Biochemist: The target is a Roadblock/LAMTOR2 domain-containing protein from Chondromyces.

Target sequence: MLERRTRRSSLPREAVSLLLEAAATRSGAQATALADHHGLLVGGAGHACDLEQLAALGTHRARLGPDPAPSDELLEAFTCGEDLYASPLGLGRDVYYLISLGARVRRHRDIEAGLLRILASS

Starting minibinder: SPEEEEEKRFQLFVVKAFLQFLAKQAGISPEEVEKLEEKLEEKAEELLENGKTDLADEVIEEIKKLLEKKGVSEKLIEALVAFFKEIMQ

Modelled complex:
Amino acid sequence: MLERRTRRSSLPREAVSLLLEAAATRSGAQATALADHHGLLVGGAGHACDLEQLAALGTHRARLGPDPAPSDELLEAFTCGEDLYASPLGLGRDVYYLISLGARVRRHRDIEAGLLRILASS
Amino acid sequence: SPEEEEEKRFQLFVVKAFLQFLAKQAGISPEEVEKLEEKLEEKAEELLENGKTDLADEVIEEIKKLLEKKGVSEKLIEALVAFFKEIMQ
Repeated sequence: MLERRTRRSSLPREAVSLLLEAAATRSGAQATALADHHGLLVGGAGHACDLEQLAALGTHRARLGPDPAPSDELLEAFTCGEDLYASPLGLGRDVYYLISLGARVRRHRDIEAGLLRILASS
Repeated sequence: SPEEEEEKRFQLFVVKAFLQFLAKQAGISPEEVEKLEEKLEEKAEELLENGKTDLADEVIEEIKKLLEKKGVSEKLIEALVAFFKEIMQ
């Protein structure tokens, strides 16, 4: 059954989160987040952890440098032993971070195109 | 430099995320956590404006006392405090 969409949505977080929910399900990730370059949550899916915290920690992981890093014990406590995946994602001229717990969300063209459409309209 | 200040603000944001996580697991109220975060933010702003702060001992002891009272492991508390101290150098 097709749902009709007759009204514009200006809530990019909801649209990003729906897209990421599907991607997380396909990849087997327990949680996923898209973060902006400040580490702020743009959208996410999953209940295994707090998504704002996932966005902050994953962005820190993905940024390069000799910066102070949290100990493995802090990270292990947050992840409950699951793997934390984080990588930069260029969408147009902006850099975001795609973060997930338990499995890597594969960055295929449909995810990038969908995210670009959502974020370009805002 | 502005870039170094922005990086320190991001690192403080990460410290606050770990504090929120540990506090929530220990059953500490969001209001108590927010008060500690405000003190952390205030001291971080003093560092950024003046190049020095008497950050740390009083706020650090408040964090330790609260987390210890609620049963957070000493190793995790020490790891959080060490990360915070490294950022504020």

Structural biologist: Every structure and binding outcome here is a computed prediction, not a measurement.

Biochemist: With the starting binder as our template, what does p.Leu22Met do? Leu22, in helix 1, grazes the target's Leu74.

Structural biologist: It is expected to hurt. Methionine also just brushes Leu74, and although binder Phe83 gains contact there, the more flexible chain may fit less well.

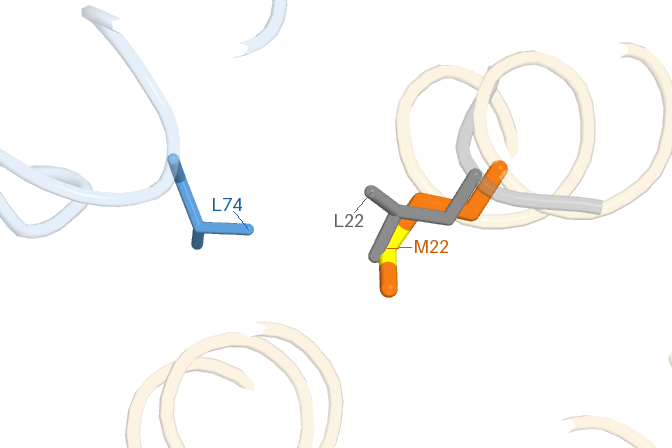
The change p.Leu22Met beside target Leu74, with the old side chain gray, the new one orange and the target blue. Each close-up shows one of several predicted models, with close polar atoms joined by dashes; only those that persist from model to model count as bonds in the text.

Biochemist: What about p.Phe21Asn/p.Leu80Ala? Phe21 in helix 1 rests on target Ala77 and Phe78, while Leu80 in helix 4 skims target Leu74.

Structural biologist: That design ranks far lower. It has no reliable bound model, so I can only suspect the lost hydrophobic bulk, without blaming either change alone.

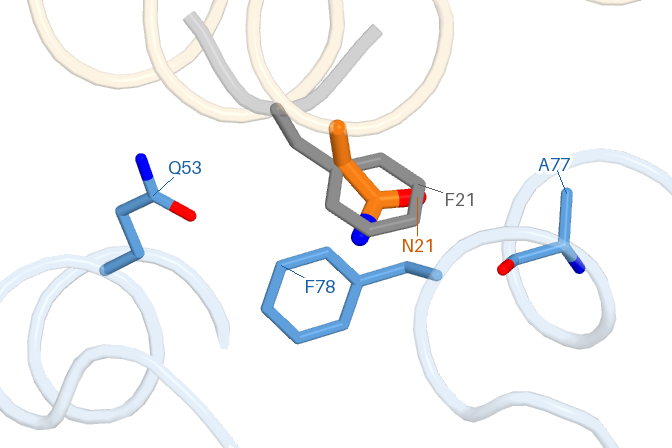
The change p.Phe21Asn, with target Gln53, Ala77 and Phe78.

Biochemist: And p.Phe18Met? That helix 1 ring lies against target Leu57, Pro70, Leu74 and Leu75.

Structural biologist: This is expected to help, and the design becomes the template. Met18 keeps Leu57 and Leu74 and trades Pro70 and Leu75 for target Phe78. A flexible hydrophobic chain may settle more easily in these surroundings.

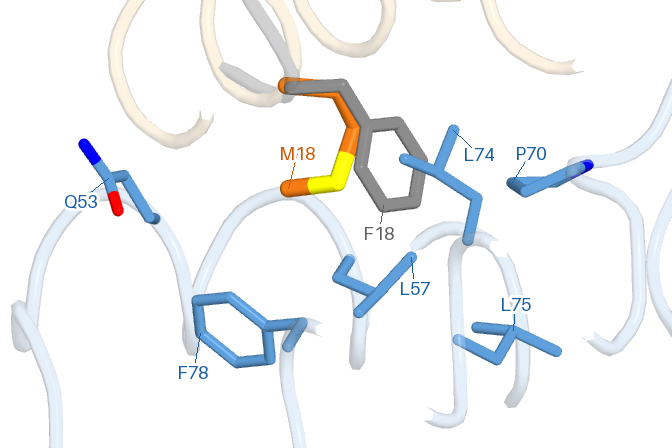
The change p.Phe18Met among target Leu57, Pro70, Leu74, Leu75 and Phe78.

Biochemist: Lys35, in binder helix 2, has no lasting contact with the target. How does p.Lys35Arg fare?

Structural biologist: It ranks about the same, so the template keeps lysine. Arginine preserves the charge and also stays off the target, which probably explains the tie.

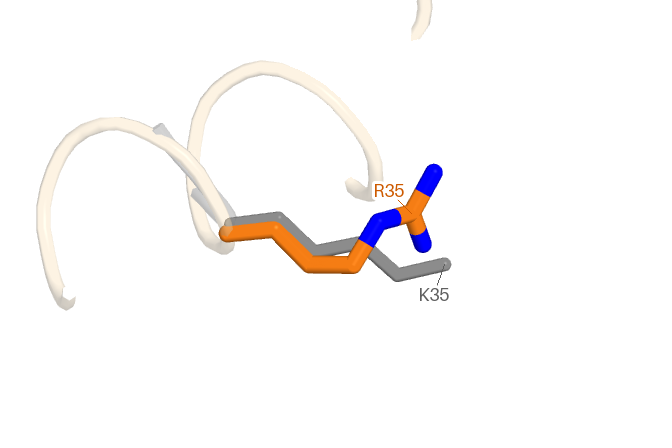
The change p.Lys35Arg, with no target residue near enough to draw.

Biochemist: Glu7 in helix 1 forms a salt bridge with target Arg63. What happens with p.Glu7Asp?

Structural biologist: The ranking hardly moves, and Glu7 stays. The shorter aspartate loses the bridge, suggesting that this charge pair contributes little.

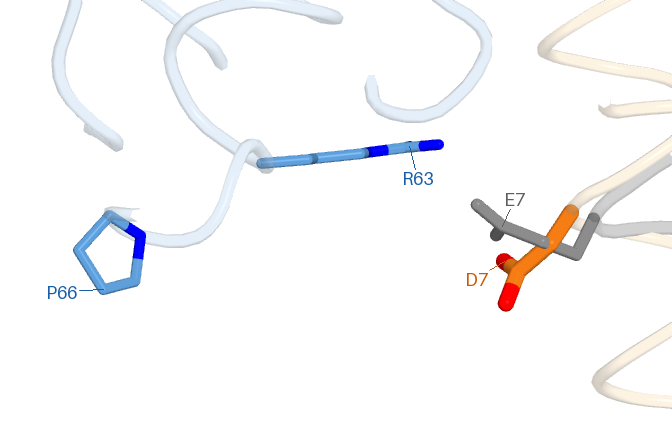
The change p.Glu7Asp near target Arg63 and Pro66.

Biochemist: What of p.Phe21Tyr, which adds a hydroxyl to the ring lying on target Ala77 and Phe78?

Structural biologist: It is expected to hurt badly. The hydroxyl may be hard to accommodate in this template, but the binder's placement is too uncertain to show why.

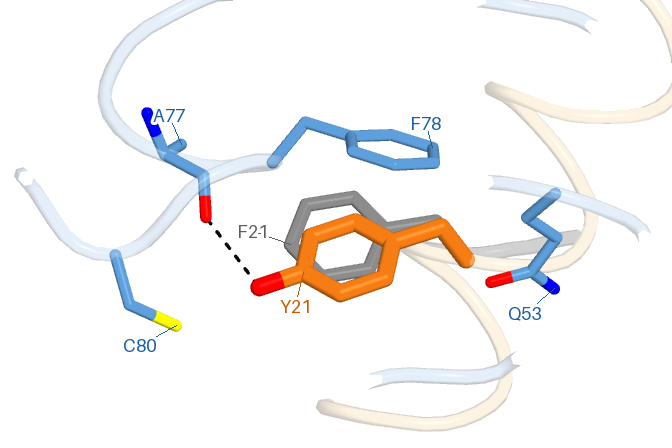
The change p.Phe21Tyr, with target Gln53, Ala77, Phe78 and Cys80.

Biochemist: How about p.Met18Phe/p.Ala79Ser? Met18 touches target Leu57, Leu74 and Phe78, and Ala79 in helix 4 only just reaches Leu74.

Structural biologist: The pair ranks lower. Phe18 meets target Leu57, Pro70 and Leu74, while Ser79 sits against Leu74 and hydrogen-bonds to target Ser71. Undoing the earlier gain from methionine could account for the drop, so the serine's own effect is unclear.

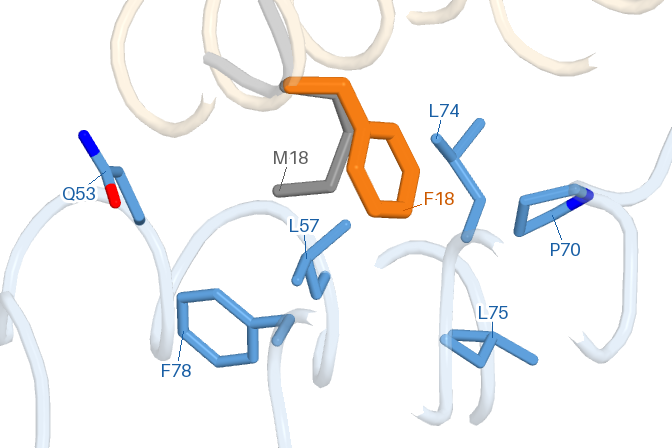
The change p.Met18Phe among target Leu57, Pro70, Leu74 and Phe78.

Biochemist: And p.Phe21Val, putting a small branched side chain where the ring meets target Ala77 and Phe78?

Structural biologist: That ranks far below the template. Val21 touches target Gln53 and Phe78 but loses Ala77. Binder Glu6, Ala17 and Met18 pick up target His38, Leu57 and Leu75, respectively, yet these additions apparently cannot replace a broad aromatic face.

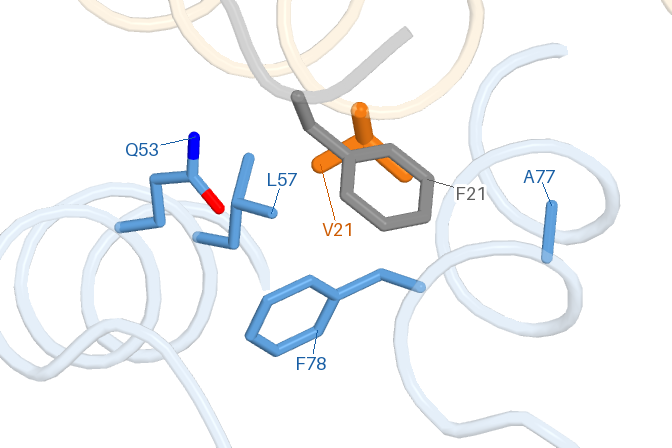
The change p.Phe21Val, with target Gln53, Leu57, Ala77 and Phe78.

Biochemist: Take p.Phe21Met/p.Leu22His. In the template, Phe21 covers target Ala77 and Phe78, and Leu22 leans on target Leu74.

Structural biologist: Together they are expected to hurt greatly, and no dependable complex emerges. Losing the ring or placing polar histidine beside a leucine could each be costly.

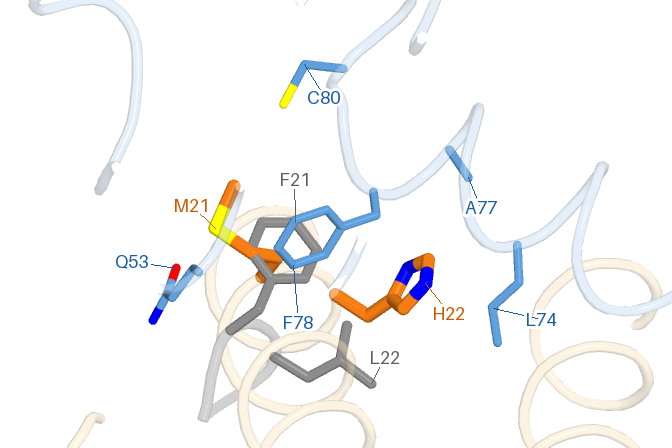
The changes p.Phe21Met/p.Leu22His near target Leu74, Ala77 and Phe78.

Biochemist: What about p.Phe13Tyr/p.Phe21Met? Phe13 in helix 1 contacts target Gly39, Leu40 and Ala56, with Phe21 on Ala77 and Phe78 as before.

Structural biologist: This design ranks much lower. Both new residues keep those partners, and Tyr13 and binder Gln25 gain hydrogen bonds to the target backbone at Gly39 and Ala77, respectively. The contacts don't explain the loss, though it fits the other designs lacking a ring at position 21.

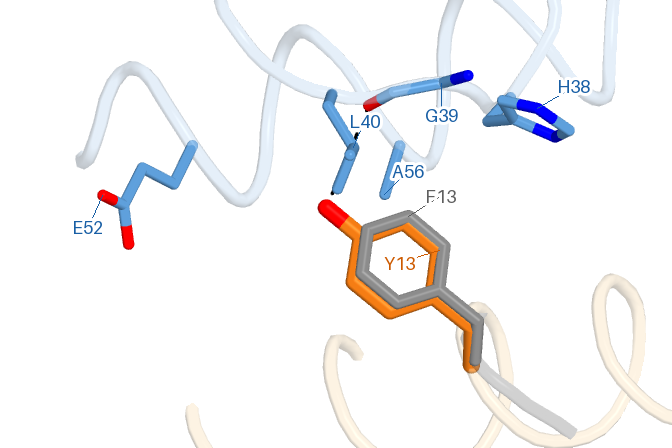
The change p.Phe13Tyr beside target Gly39, Leu40 and Ala56.

Biochemist: And p.Phe10Tyr/p.Phe83Tyr? Phe10 in helix 1 nestles among target His38, Thr59, His60 and Arg63. Phe83 in helix 4 meets target His60, Pro68 and Pro70.

Structural biologist: They are expected to hurt a great deal. No trustworthy bound arrangement is predicted. Burying a hydroxyl without a partner might be the cost, at either site or both.

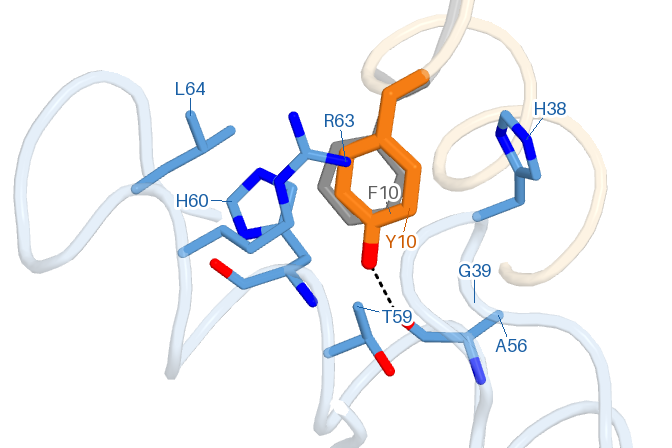
The change p.Phe10Tyr among target His38, Thr59, His60 and Arg63.

Biochemist: Val14 in helix 1 sits against target His60. What does p.Val14Ala do?

Structural biologist: It ranks about level, so valine stays. Ala14 still touches His60. Binder Phe10 exchanges His60 for target His37, binder Glu6 forms a salt bridge with target Arg63, and binder Glu7 reaches target Leu64. The neighbors seem able to adjust around a smaller residue.

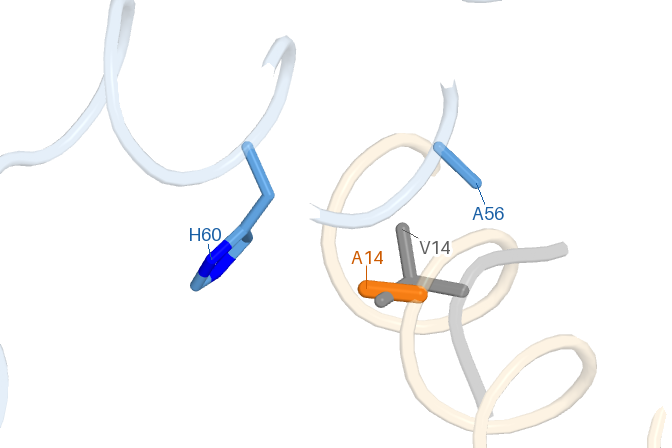
The change p.Val14Ala, with target Ala56 and His60.

Biochemist: What about p.Gln20Glu, where the helix 1 glutamine makes glancing contact with target Gln53?

Structural biologist: No real difference is expected, and it isn't adopted. Glutamate's contact is just as marginal, so the added charge probably lies too far out to matter.

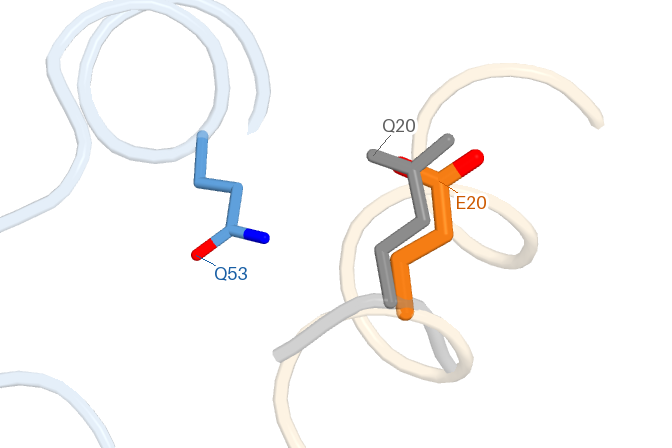
The change p.Gln20Glu beside target Gln53.

Biochemist: How does p.Phe21Ile/p.Ala79Gly compare? It replaces the ring on target Ala77 and Phe78, and the methyl grazing target Leu74.

Structural biologist: It ranks far lower, with no reliable model of the contacts. Isoleucine may be a poor substitute for a flat ring, and glycine may loosen helix 4, but their effects can't be separated.

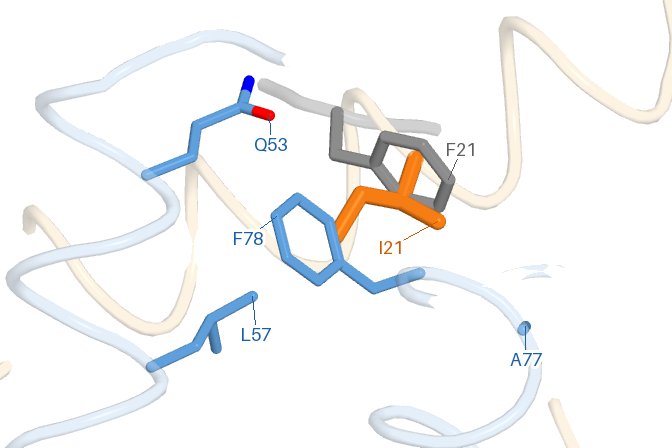
The change p.Phe21Ile, with target Gln53, Leu57, Ala77 and Phe78.

Biochemist: And p.Phe21Tyr/p.Phe83Leu? Phe21 lies on target Ala77 and Phe78, and Phe83 on target His60, Pro68 and Pro70.

Structural biologist: That ranks about even with the template, which stays. Tyr21 contacts Phe78 and hydrogen-bonds to the Ala77 backbone, while Leu83 touches target His60, Ser71 and Leu74. Since Tyr21 alone ranks far lower, Leu83 makes up the difference, perhaps by fitting better itself or by letting the binder shift to accommodate the hydroxyl.

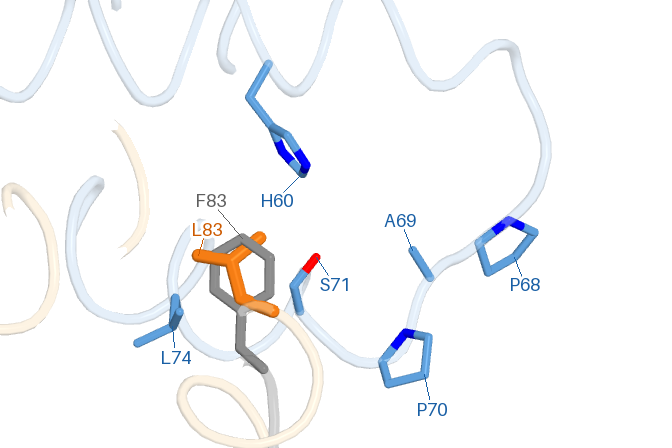
The change p.Phe83Leu among target His60, Pro68, Pro70, Ser71 and Leu74.

Biochemist: What of p.Glu7Arg/p.Ala17Val? Glu7 pairs with target Arg63, and Ala17, further along helix 1, touches target Gln53.

Structural biologist: The combination is expected to be neutral and isn't kept. Arg7 finds no stable partner, while Val17 contacts Gln53 and target Ala56. The salt bridge again looks dispensable, although the changes could be offsetting each other.

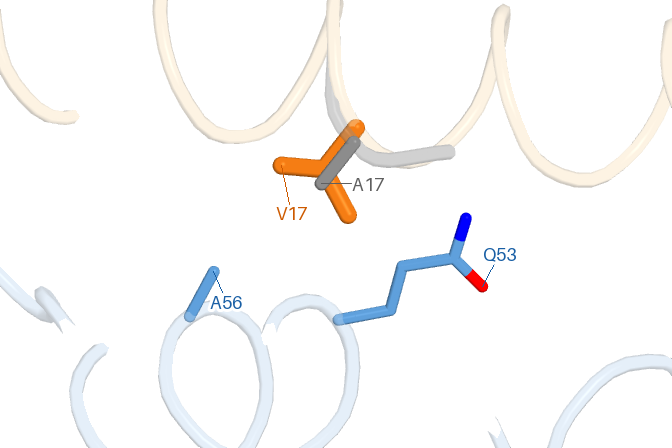
The change p.Ala17Val beside target Gln53 and Ala56.

Biochemist: And p.Leu22Phe, enlarging the side chain that leans on target Leu74?

Structural biologist: It is expected to hurt severely. Phe22 reaches target Ala77 as well as Leu74, and binder Phe83 gains Leu74, so the contacts alone offer no explanation. The ring may crowd a space better suited to leucine.

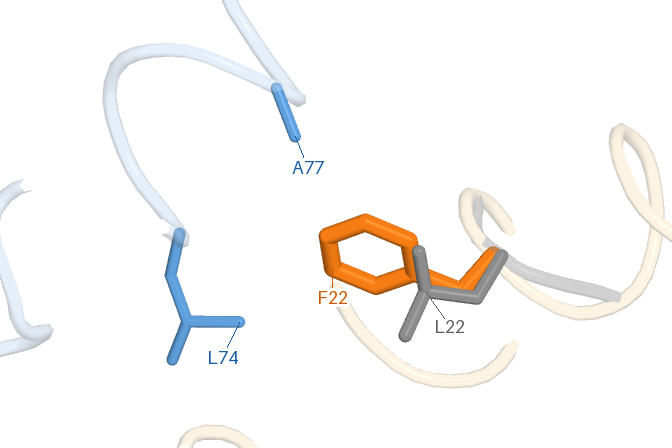
The change p.Leu22Phe, with target Leu74 and Ala77.

Biochemist: How about p.Met18Phe/p.Phe83Leu? Met18 contacts target Leu57, Leu74 and Phe78, and Phe83 contacts target His60, Pro68 and Pro70.

Structural biologist: This design ranks higher and becomes the template. Phe18 lies against target Leu57, Ser71, Leu74 and Leu75, Leu83 meets target Pro70 and Ser71, and binder Ala17 gains Leu57. The smaller residue at 83 may let the ring at 18 seat better.

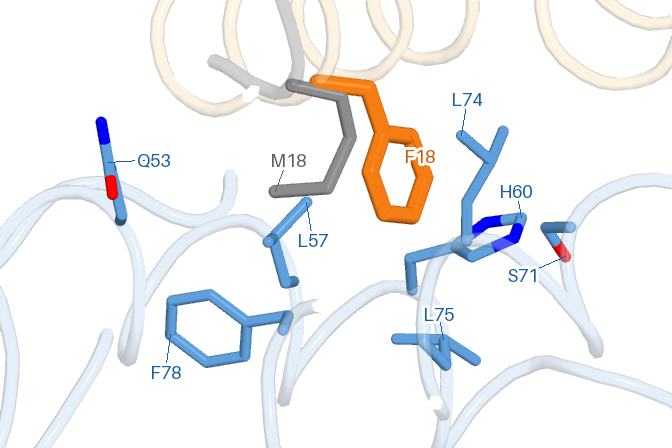
The change p.Met18Phe among target Leu57, Ser71, Leu74 and Leu75.

Biochemist: Which design is best overall?

Structural biologist: That one, with this sequence: SPEEEEEKRFQLFVVKAFLQFLAKQAGISPEEVEKLEEKLEEKAEELLENGKTDLADEVIEEIKKLLEKKGVSEKLIEALVALFKEIMQ

It ranks far above the start, and its interface is predicted with confidence. Because position 18 has returned to phenylalanine, the only net change is p.Phe83Leu, which therefore accounts for the predicted gain.

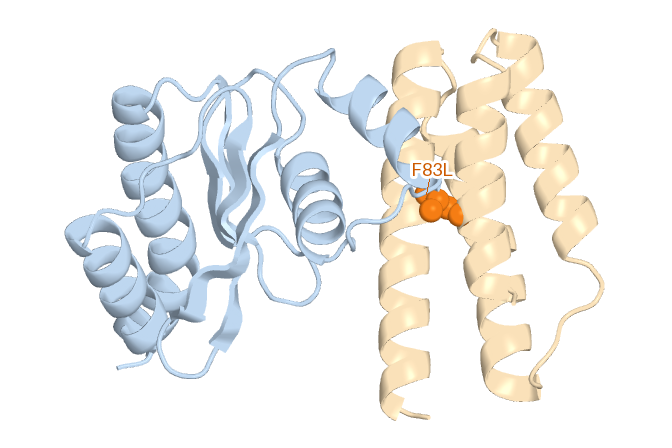
The whole final complex, with the target pale blue, the binder pale orange and the p.Phe83Leu side chain as orange spheres.

Biochemist: So what does this target want from a binder?

Structural biologist: The predictions favor a largely hydrophobic face built from helices 1 and 4. Binder Phe10 and Phe13 cover the target around His38, Leu40, Ala56 and His60, though neither is varied alone. Binder Phe18 sits among target Leu57, Leu74 and Leu75, and Phe21 lies on target Ala77 and Phe78. Binder Leu22, Leu76 and Ala79 surround Leu74, while Leu83 meets target Pro70 and Ser71.

They favor phenylalanine at 21, leucine at 22 and leucine at 83. Position 18 takes a hydrophobic side chain that is best judged together with 83: methionine ranks higher than phenylalanine alongside Phe83, but Phe18 with Leu83 ranks higher still. Binder positions 7, 14, 17, 20 and 35 appear tolerant of the changes tried.

The predictions argue against nonaromatic residues at 21, tyrosine there without Leu83, methionine or phenylalanine at 22, and tyrosines at 10 and 83 together. No design gaining a hydrogen bond outranks its template, so the fit of the nonpolar side chains seems to matter most.